# Designing a nanobody against DndE

The target is the DNA sulfur modification protein DndE from Halomonas, or possibly one domain of it.

Target sequence: MLTDRKFSLTKKTEDRLKRAKQASGQSINQLANENFFLSLEKNFKVRLENLERPTMGTIKLDKSTWLGECQVVVEVALKNLYPSASPDEAAILWALHVESGI

Starting nanobody: QVKLEESGGGLVQAGGSLRLSCAASGSTSRIYEMGWFRQAPGKEREFVADISIGNGFPYYADSVKGRFTIYRDNYKNTVYLQMNSLKPEDTAVYYCNAKTYDSPRPYWGQGTQVTVSS

Predicted starting complex, target first:
């Protein structure tokens, strides 16, 4: 399960998605969802023992705002991929998944 | 495994230009990001620029914005760093890196020396 606290994308992803928003007209959270699902399509994986914490962005939103209608699917996917991850680790893993899709 | 080979370094006078290249070989189909870091003597390695391989979105350190351009080839195995308006403080060993879908921990090249004379 993702944390109930507000969380952010990585700093780099935030900057990249702001640029993609300019080009596409899609919102930041819409772009984040698309890139998260692309990461699943690519079979992106993080090994928790190798998890390096990235520099995080400044836009902090709760999971219902980030995920919208995708919330259940995204949380199930993260639980399946990372059954031992804490809620805060899951937020970092989510951000890394979004980053890998861009 | 991925292997990275940098080229294009050298000596150039201030205000000049160089283009660095980084060719990836090995298991390259899984690379999602390539970029450049640099390290000057006595300093920590610092980020310069990177580019997403899929969408081609660049990201730059503030110190190089407007002077450096990162871009990729059509086959996404080679990235370039065009360095314009070079300054003596750009002098460093430049390292290519790559991240794969199998691990966010990057692969590193051996580095190429860039020296900018005043």
């Amino acid at each position: 399960m993702l944390t109930d606290r507000k969380f952010s994308l990585t700093k780099k992803t935030e900057d990249r998605l702001k640029r993609a928003k300019q080009a596409s007209g899609q919102s930041i959270n819409q772009l984040a969802n698309e890139n998260f699902f692309l990461s699943l399509e690519k079979n992106f994986k993080v090994r928790l023992e190798n998890l390096e914490r990235p520099t995080m962005g400044t836009i902090k939103l709760d999971k219902s705002t980030w995920l919208g209608e995708c919330q259940v699917v995204v949380e199930v996917a993260l639980k399946n991929l990372y059954p031992s991850a804490s809620p805060d680790e899951a937020a970092i893993l989510w951000a890394l998944h979004v980053e890998s899709g861009i | 495994q991925v292997k990275l080979e940098e080229s294009g370094g050298g000596l150039v006078q201030a205000g000049g230009s160089l283009r660095l290249s980084c060719a990836a070989s090995g298991s390259t189909s899984r690379i999602y990001e390539m970029g450049w870091f640099r390290q000057a003597p006595g300093k920590e390695r610092e980020f310069v620029a990177d580019i997403s391989i899929g969408n081609g979105f660049p990201y730059y350190a503030d110190s190089v914005k407007g002077r450096f351009t990162i871009y990729r080839d059509n086959y996404k195995n080679t990235v370039y760093l065009q360095m314009n308006s070079l300054k003596p403080e750009d002098t460093a060993v430049y390292y290519c890196n790559a991240k794969t879908y199998d691990s966010p921990r990057p692969y590193w090249g051996q580095g190429t020396q860039v020296t900018v004379s005043s």

The site is mostly helical. It includes the target's Lys12, Arg16, Arg19 and Lys42, along with loop residues Phe44, Arg47 and Ile102. Numbering runs sequentially along each chain and follows no antibody scheme.

None of these binders has been made or tested; all structures and binding effects are predictions. Each trial applies one or more swaps to the running best, initially the starting nanobody.

## Trial 1: R105D

The binder's Arg105, in CDR3, only grazes target Asn50. What happens when aspartate reverses its charge?

Predicted affinity rises, and R105D enters the running best. Asp105 forms a salt bridge with target Arg47, so the gain probably comes from matching that positive charge. Elsewhere, binder Phe57 settles against target Arg19, while binder Ser52 eases away from target Ile102.

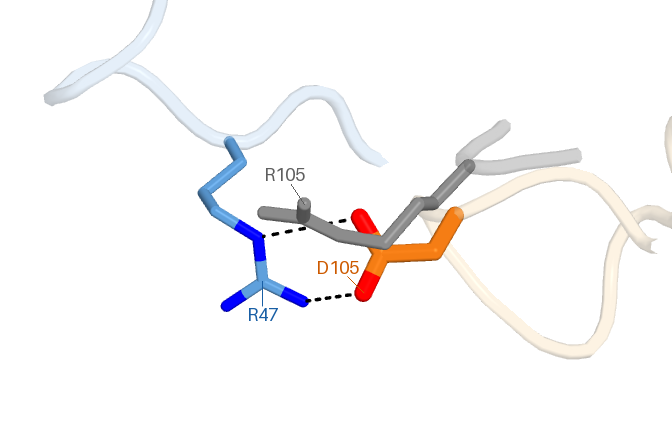
R105D beside target Arg47, with the old binder laid onto the new pose; close-ups show the old side chain in gray, the new in orange and target residues in blue. Each close-up shows one of several predicted models, with close polar atoms joined by dashes; the discussion ignores those that don't recur across predictions.

## Trial 2: I51G, S52G, N55Y and Y59F

In CDR2, Ile51 and Ser52 brush target Arg16, and Ser52 also brushes target Ile102. Binder Asn55 hydrogen-bonds to Ile102's backbone, and Tyr59 rests on target Lys12. What do two glycines, a tyrosine and a phenylalanine do here?

Predicted affinity falls sharply, and no reliable pose emerges. The glycines may loosen the loop, or tyrosine may disrupt the hydrogen bond, but their effects cannot be separated.

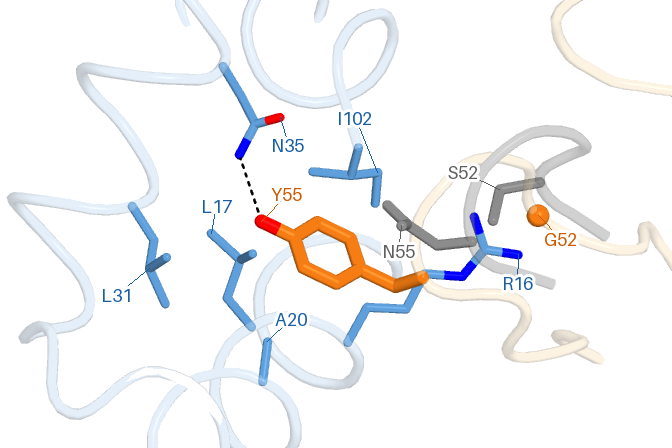
N55Y and S52G near target Arg16, Ala20, Asn35 and Ile102.

## Trial 3: S52F, Y59H, Y101I and D105N

Tyr101 in CDR3 lies against target Lys42, Phe44 and Ser100, bonding to Ser100's backbone, while Asp105 pairs with target Arg47. What if both change, along with the lightly engaged Ser52 and with Tyr59 on target Lys12?

The modelled interaction gets much weaker, leaving the binder's placement uncertain. Losing an aromatic ring and a charge from CDR3 could contribute, as could crowding in CDR2.

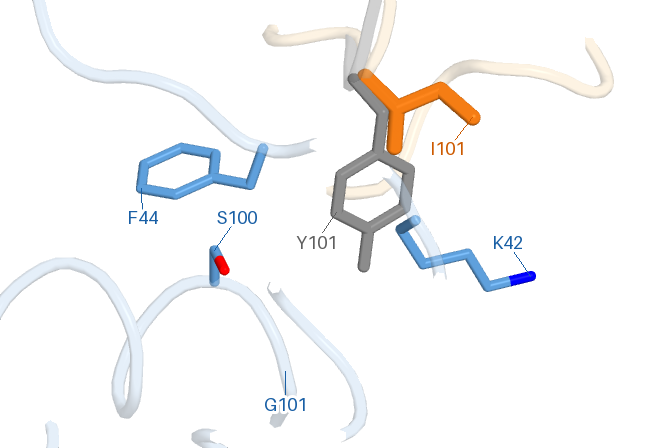
Y101I laid onto the earlier pose, with target Lys42, Phe44, Ser100 and Gly101.

## Trial 4: D50H

Asp50 in CDR2 presses against target Lys12 and forms salt bridges with it and target Arg16. How does histidine compare?

Predicted affinity is far lower, and this swap alone leaves no dependable pose. Histidine is bulkier and mostly neutral, which suggests that these two basic target residues need a compact, negative partner.

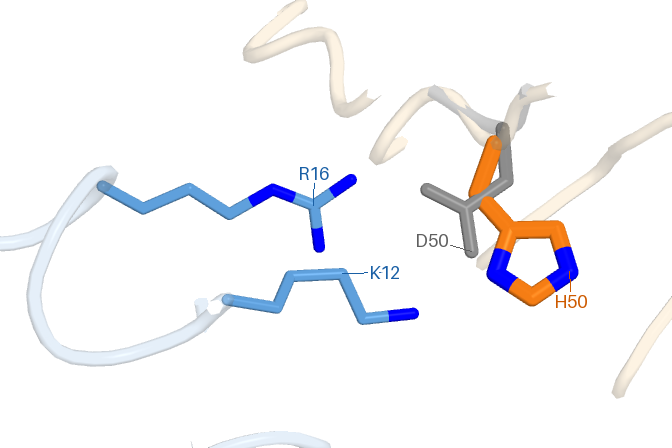
D50H laid onto the earlier pose, with target Lys12 and Arg16.

## Trial 5: P104N

Pro104 in CDR3 leans on target Arg47. What comes of trading its rigid ring for a polar asparagine?

Predicted affinity is about the same, so the running best keeps proline. Asn104 contacts target Val46 and bonds to Arg47's backbone, while binder Tyr101 exchanges its bond to the target backbone at Ser100 for one at Lys45. The gains and losses may simply cancel.

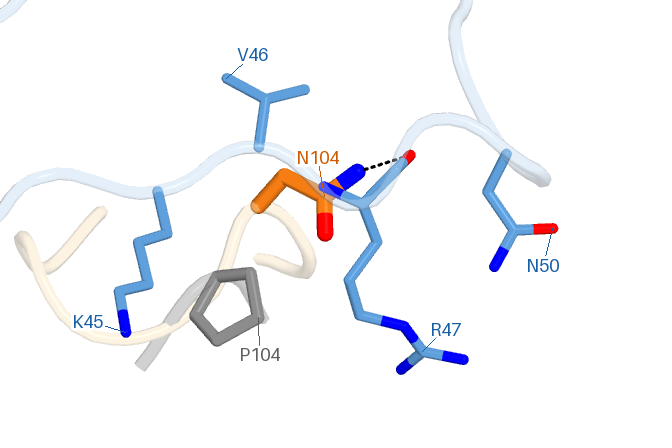
P104N with target Lys45, Val46, Arg47 and Asn50.

## Trial 6: Y59V

Tyr59 in CDR2 lies against target Lys12. What does the smaller, branched valine do in its place?

Predicted affinity falls steeply, and the binder cannot be placed with confidence. An aromatic ring can cover the hydrocarbon stretch of a lysine, and valine is probably too short to do the same.

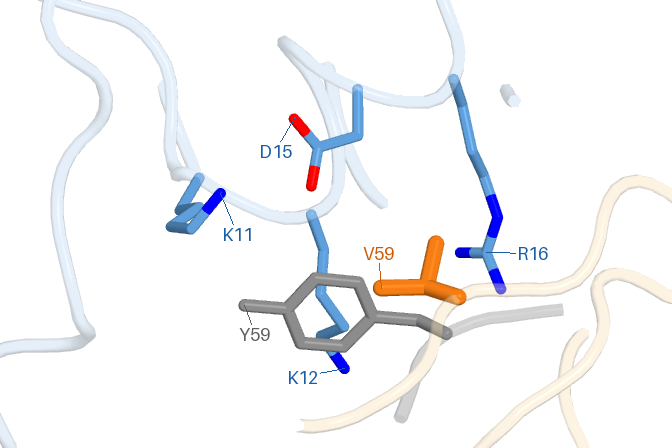
Y59V with target Lys11, Lys12, Asp15 and Arg16.

## Trial 7: S52M, P58K, P104H and D105E

Binder Ser52 skims target Arg16 and Ile102, Pro58 rests on target Arg19, and Pro104 and Asp105 engage target Arg47. How do larger side chains fare at all four positions?

The modelled interaction gets weaker, and the pose shifts. Met52 meets target Ile102, His104 meets target Val46 and Leu96, and Lys58 hardly reaches Arg19. Glu105 bonds to target Asn50 instead of pairing with Arg47. Binder Glu33 and Asp50 also lose their salt bridges to Arg16, so lost charge pairs plausibly outweigh the new packing.

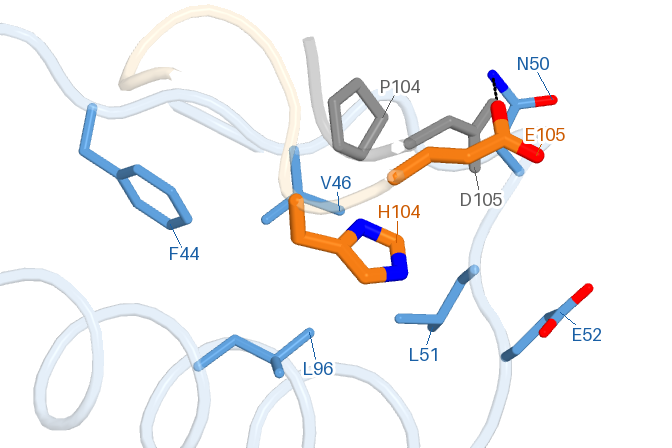
P104H and D105E near target Val46, Asn50 and Leu96, with the old binder laid onto the new pose.

## Trial 8: Y32F, S52A, F57Y and Y101T

Tyr32 in CDR1 and Tyr101 in CDR3 both cover target Phe44 and Ser100. In CDR2, Phe57 lies across target Arg16, Arg19 and Ile102, with Ser52 nearby. What follows when all four change?

Predicted affinity is much lower, with no trustworthy pose. Shrinking Tyr101 to threonine is the most drastic change and a reasonable suspect, though this trial does not isolate it.

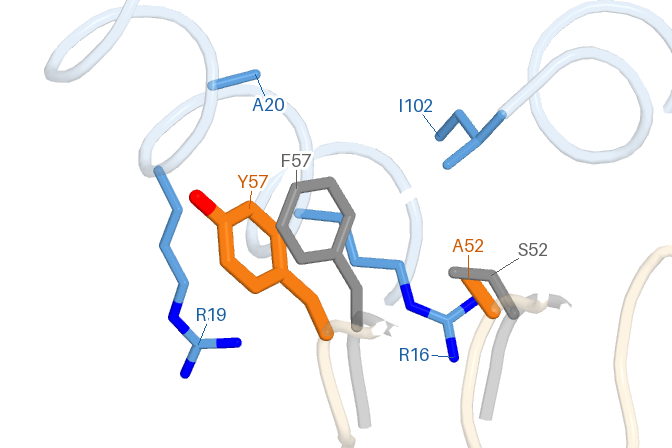
F57Y and S52A with target Arg16, Arg19, Ala20 and Ile102.

## Trial 9: D105T

Binder Asp105 holds a salt bridge with target Arg47. What is the effect of threonine, similar in size but uncharged?

Predicted affinity falls. Thr105 finds no lasting partner, and a new contact between binder Tyr59 and target Asp15 does not compensate. Aspartate's charge therefore seems to matter.

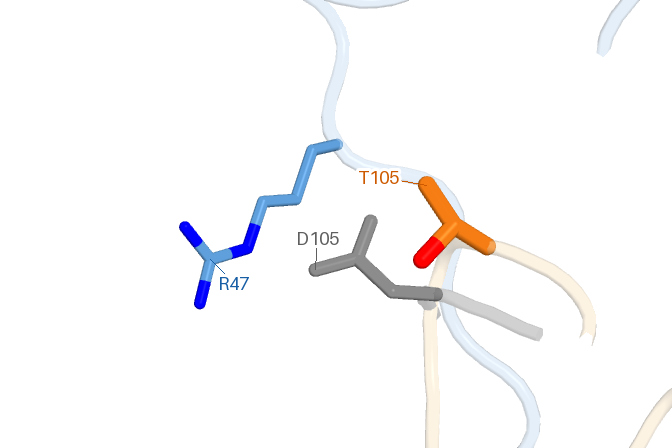
D105T with target Arg47.

## Trial 10: R30T

Arg30 in CDR1 hydrogen-bonds to the backbone of target Lys42. How does the design respond to threonine here?

The modelled interaction gets far weaker. Thr30 makes no consistent contact with the target, probably because it cannot span the distance that the long arginine covers.

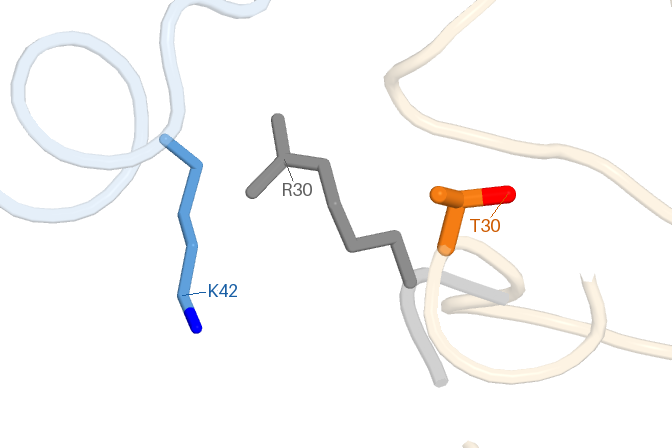
R30T with target Lys42.

## Trial 11: G54R

Gly54 in CDR2 has no side chain and no regular contact with the target. What happens when it becomes arginine?

Predicted affinity is higher, and G54R joins R105D in the running best. Arg54 hydrogen-bonds to target Asn35 and to the backbone of target Gly101. Its length appears to bring hydrogen-bond donors to polar groups that were out of reach.

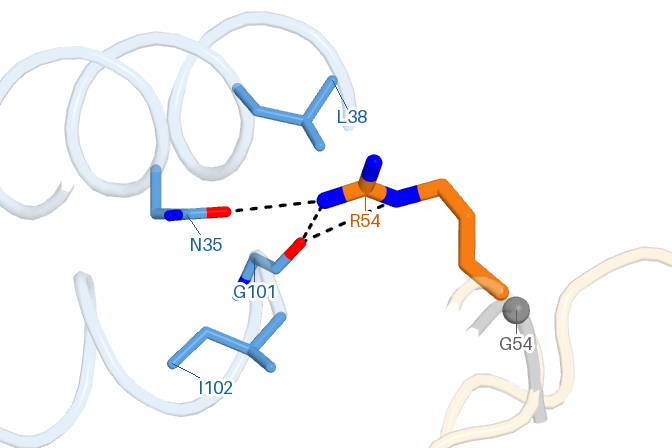
G54R with target Asn35, Leu38, Gly101 and Ile102.

## Trial 12: E33Y, D50W, N55I and Y59D

Binder Glu33 and Asp50 each pair with target Lys12 and Arg16. Binder Asn55 bonds to target Ile102's backbone, and Tyr59 rests on target Lys12. What if the acids become aromatic, Asn55 nonpolar and Tyr59 acidic?

Predicted affinity falls a long way, and the pose is unresolved. Removing both acids is a likely cause, in keeping with D50H, although the other swaps may add to the loss.

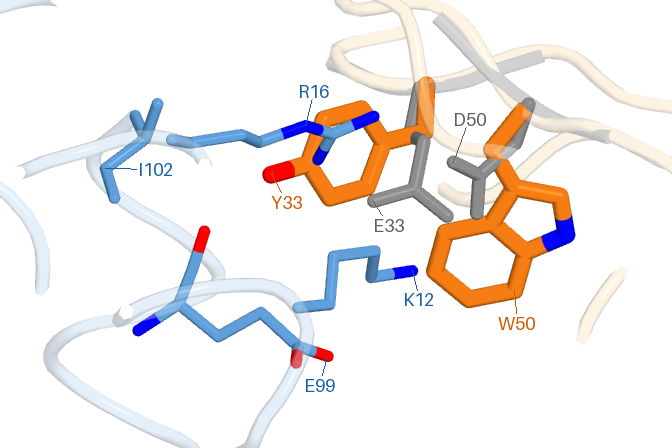
E33Y and D50W laid onto the earlier pose, with target Lys12, Arg16, Glu99 and Ile102.

## Trial 13: D105Y

What does a large aromatic tyrosine do in place of binder Asp105, the salt-bridge partner of target Arg47?

Predicted affinity is lower. Tyr105 hydrogen-bonds to target Asn50, and binder Arg54 gains contact with target Leu38, but these apparently count for less than the lost charge pair.

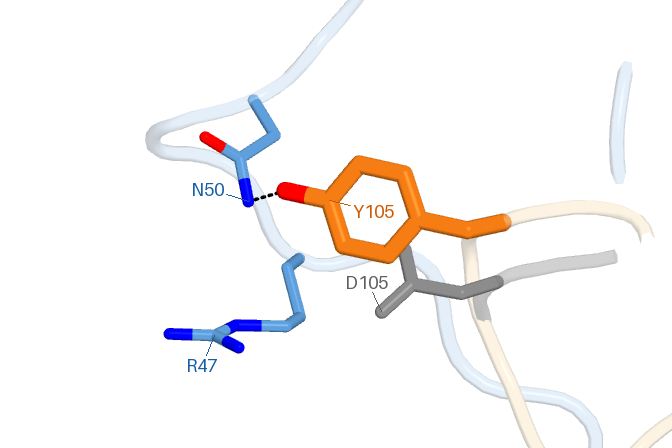
D105Y with target Arg47 and Asn50.

## Trial 14: T28V, F57Y, P58D and S103N

Binder Phe57 now covers target Arg16, Ala20 and Ile102, while Pro58 only skims target Arg16 and Arg19. Thr28 in CDR1 and Ser103 in CDR3 have no stable target contacts. How do these four swaps fare together?

The modelled interaction gets stronger, and all four pass into the running best. Tyr57 keeps its backbone bond to Arg16 and extends its packing to Arg19. Asp58 forms a salt bridge and a backbone hydrogen bond with Arg19, while Val28 and Asn103 remain unengaged.

The closer hold on Arg19 is the likeliest explanation, though no swap is tested alone. The gain comes even as binder Tyr101 loses its bond to target Ser100 and binder Arg30 nears the like charge of target Lys42.

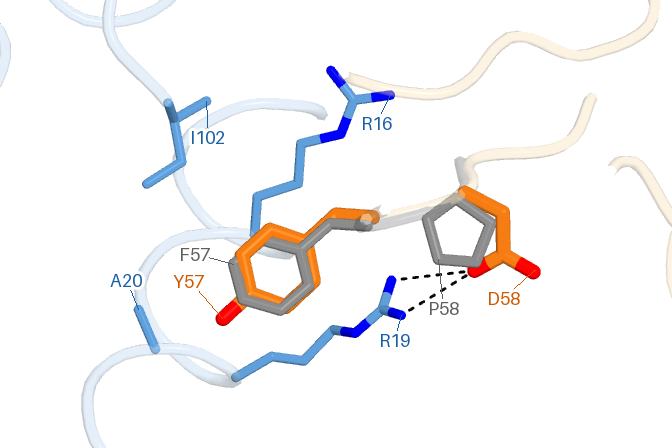
F57Y and P58D with target Arg16, Arg19, Ala20 and Ile102.

## Trial 15: Y101W

Binder Tyr101 sits against target Lys42 and Phe44. What does tryptophan's larger ring system do there?

Predicted affinity is essentially unchanged, and tyrosine stays. Trp101 keeps both contacts and bonds to the backbone of target Ser100. Either aromatic side chain seems able to cover this patch.

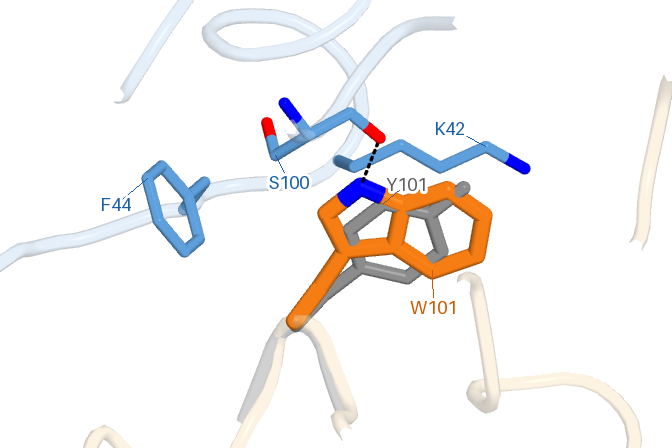
Y101W with target Lys42, Phe44 and Ser100.

## Trial 16: S52G, Y57L, D58P and D105Y

Binder Tyr57 spans target Arg16, Arg19, Ala20 and Ile102, with Ser52 at the edge of that patch. Binder Asp58 and Asp105 pair with target Arg19 and Arg47, respectively. What results from replacing all four?

Predicted affinity is far lower. Leu57 contacts only Arg16, Pro58 keeps the backbone bond to Arg19 without the salt bridge, and Tyr105 merely brushes target Asn50. Gly52 remains marginal. Reduced packing and lost charge pairs probably act together.

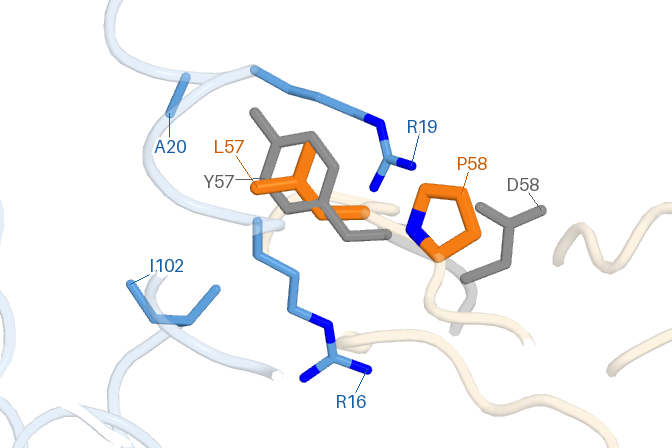
Y57L and D58P with target Arg16, Arg19, Ala20 and Ile102.

## Trial 17: I51D

Ile51 in CDR2 makes only glancing contact with target Arg16. What happens with an acid near that positive charge?

The modelled interaction gets much weaker. Asp51 stays just as loosely engaged and forms no salt bridge, so the contacts do not explain the result. Isoleucine may support the loop from inside the nanobody, where a charge would be costly.

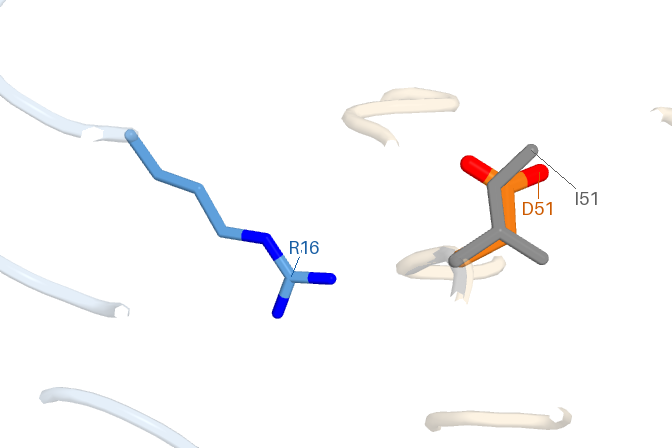
I51D with target Arg16.

## Trial 18: I51F

How does phenylalanine, also nonpolar but larger, compare with binder Ile51 at the fringe of target Arg16?

Predicted affinity falls, though less than with aspartate. Phe51 still only grazes Arg16, and binder Ser52 gains a bond to target Ile102's backbone. Neither accounts for the loss, which may reflect a poorer fit within the nanobody.

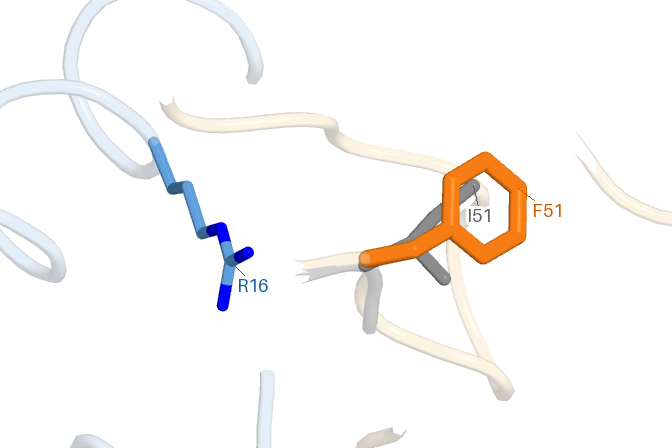
I51F with target Arg16.

## The overall best

The best design comes from trial 14 and carries T28V, G54R, F57Y, P58D, S103N and R105D. Its predicted affinity is far higher than the starting nanobody's, and its interface is modelled with confidence.

Final sequence: QVKLEESGGGLVQAGGSLRLSCAASGSVSRIYEMGWFRQAPGKEREFVADISIRNGYDYYADSVKGRFTIYRDNYKNTVYLQMNSLKPEDTAVYYCNAKTYDNPDPYWGQGTQVTVSS

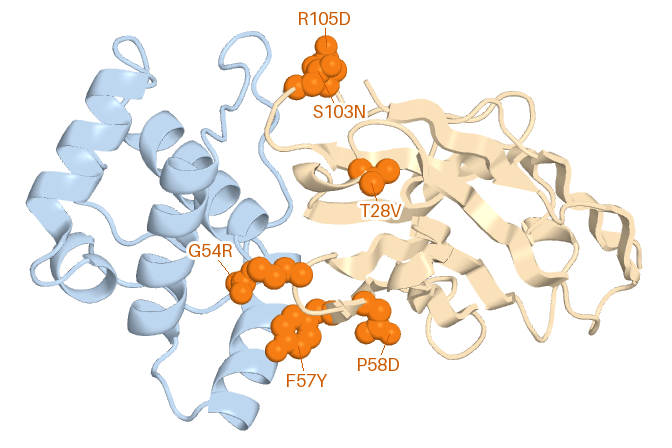
The whole final complex, with the target in pale blue, the binder in pale orange and side chains that differ from the start as orange spheres.

## What does DndE want from a binder?

The predictions favor acids facing the target's basic residues: Glu33 and Asp50 for target Lys12 and Arg16, Asp58 for target Arg19, and Asp105 for target Arg47. They also favor long hydrogen-bond donors, with Arg30 reaching the target backbone at Lys42 and Arg54 reaching target Asn35 and Gly101. Binder Asn55 adds a bond to the backbone of target Ile102.

Aromatic side chains supply much of the modelled packing. Tyr59 covers target Lys12, Tyr57 covers the patch around target Arg16 and Ile102, and Tyr32 and Tyr101 meet target Phe44, with tryptophan about as good at 101. The evidence for binder positions 32, 33, 55, 57 and 58 is less direct, since they change only alongside others.

The predictions argue against histidine at binder position 50, short side chains at 30 or 59, and giving up aspartate at 105. They also favor keeping Ile51, which hardly meets the target but may hold CDR2 in shape.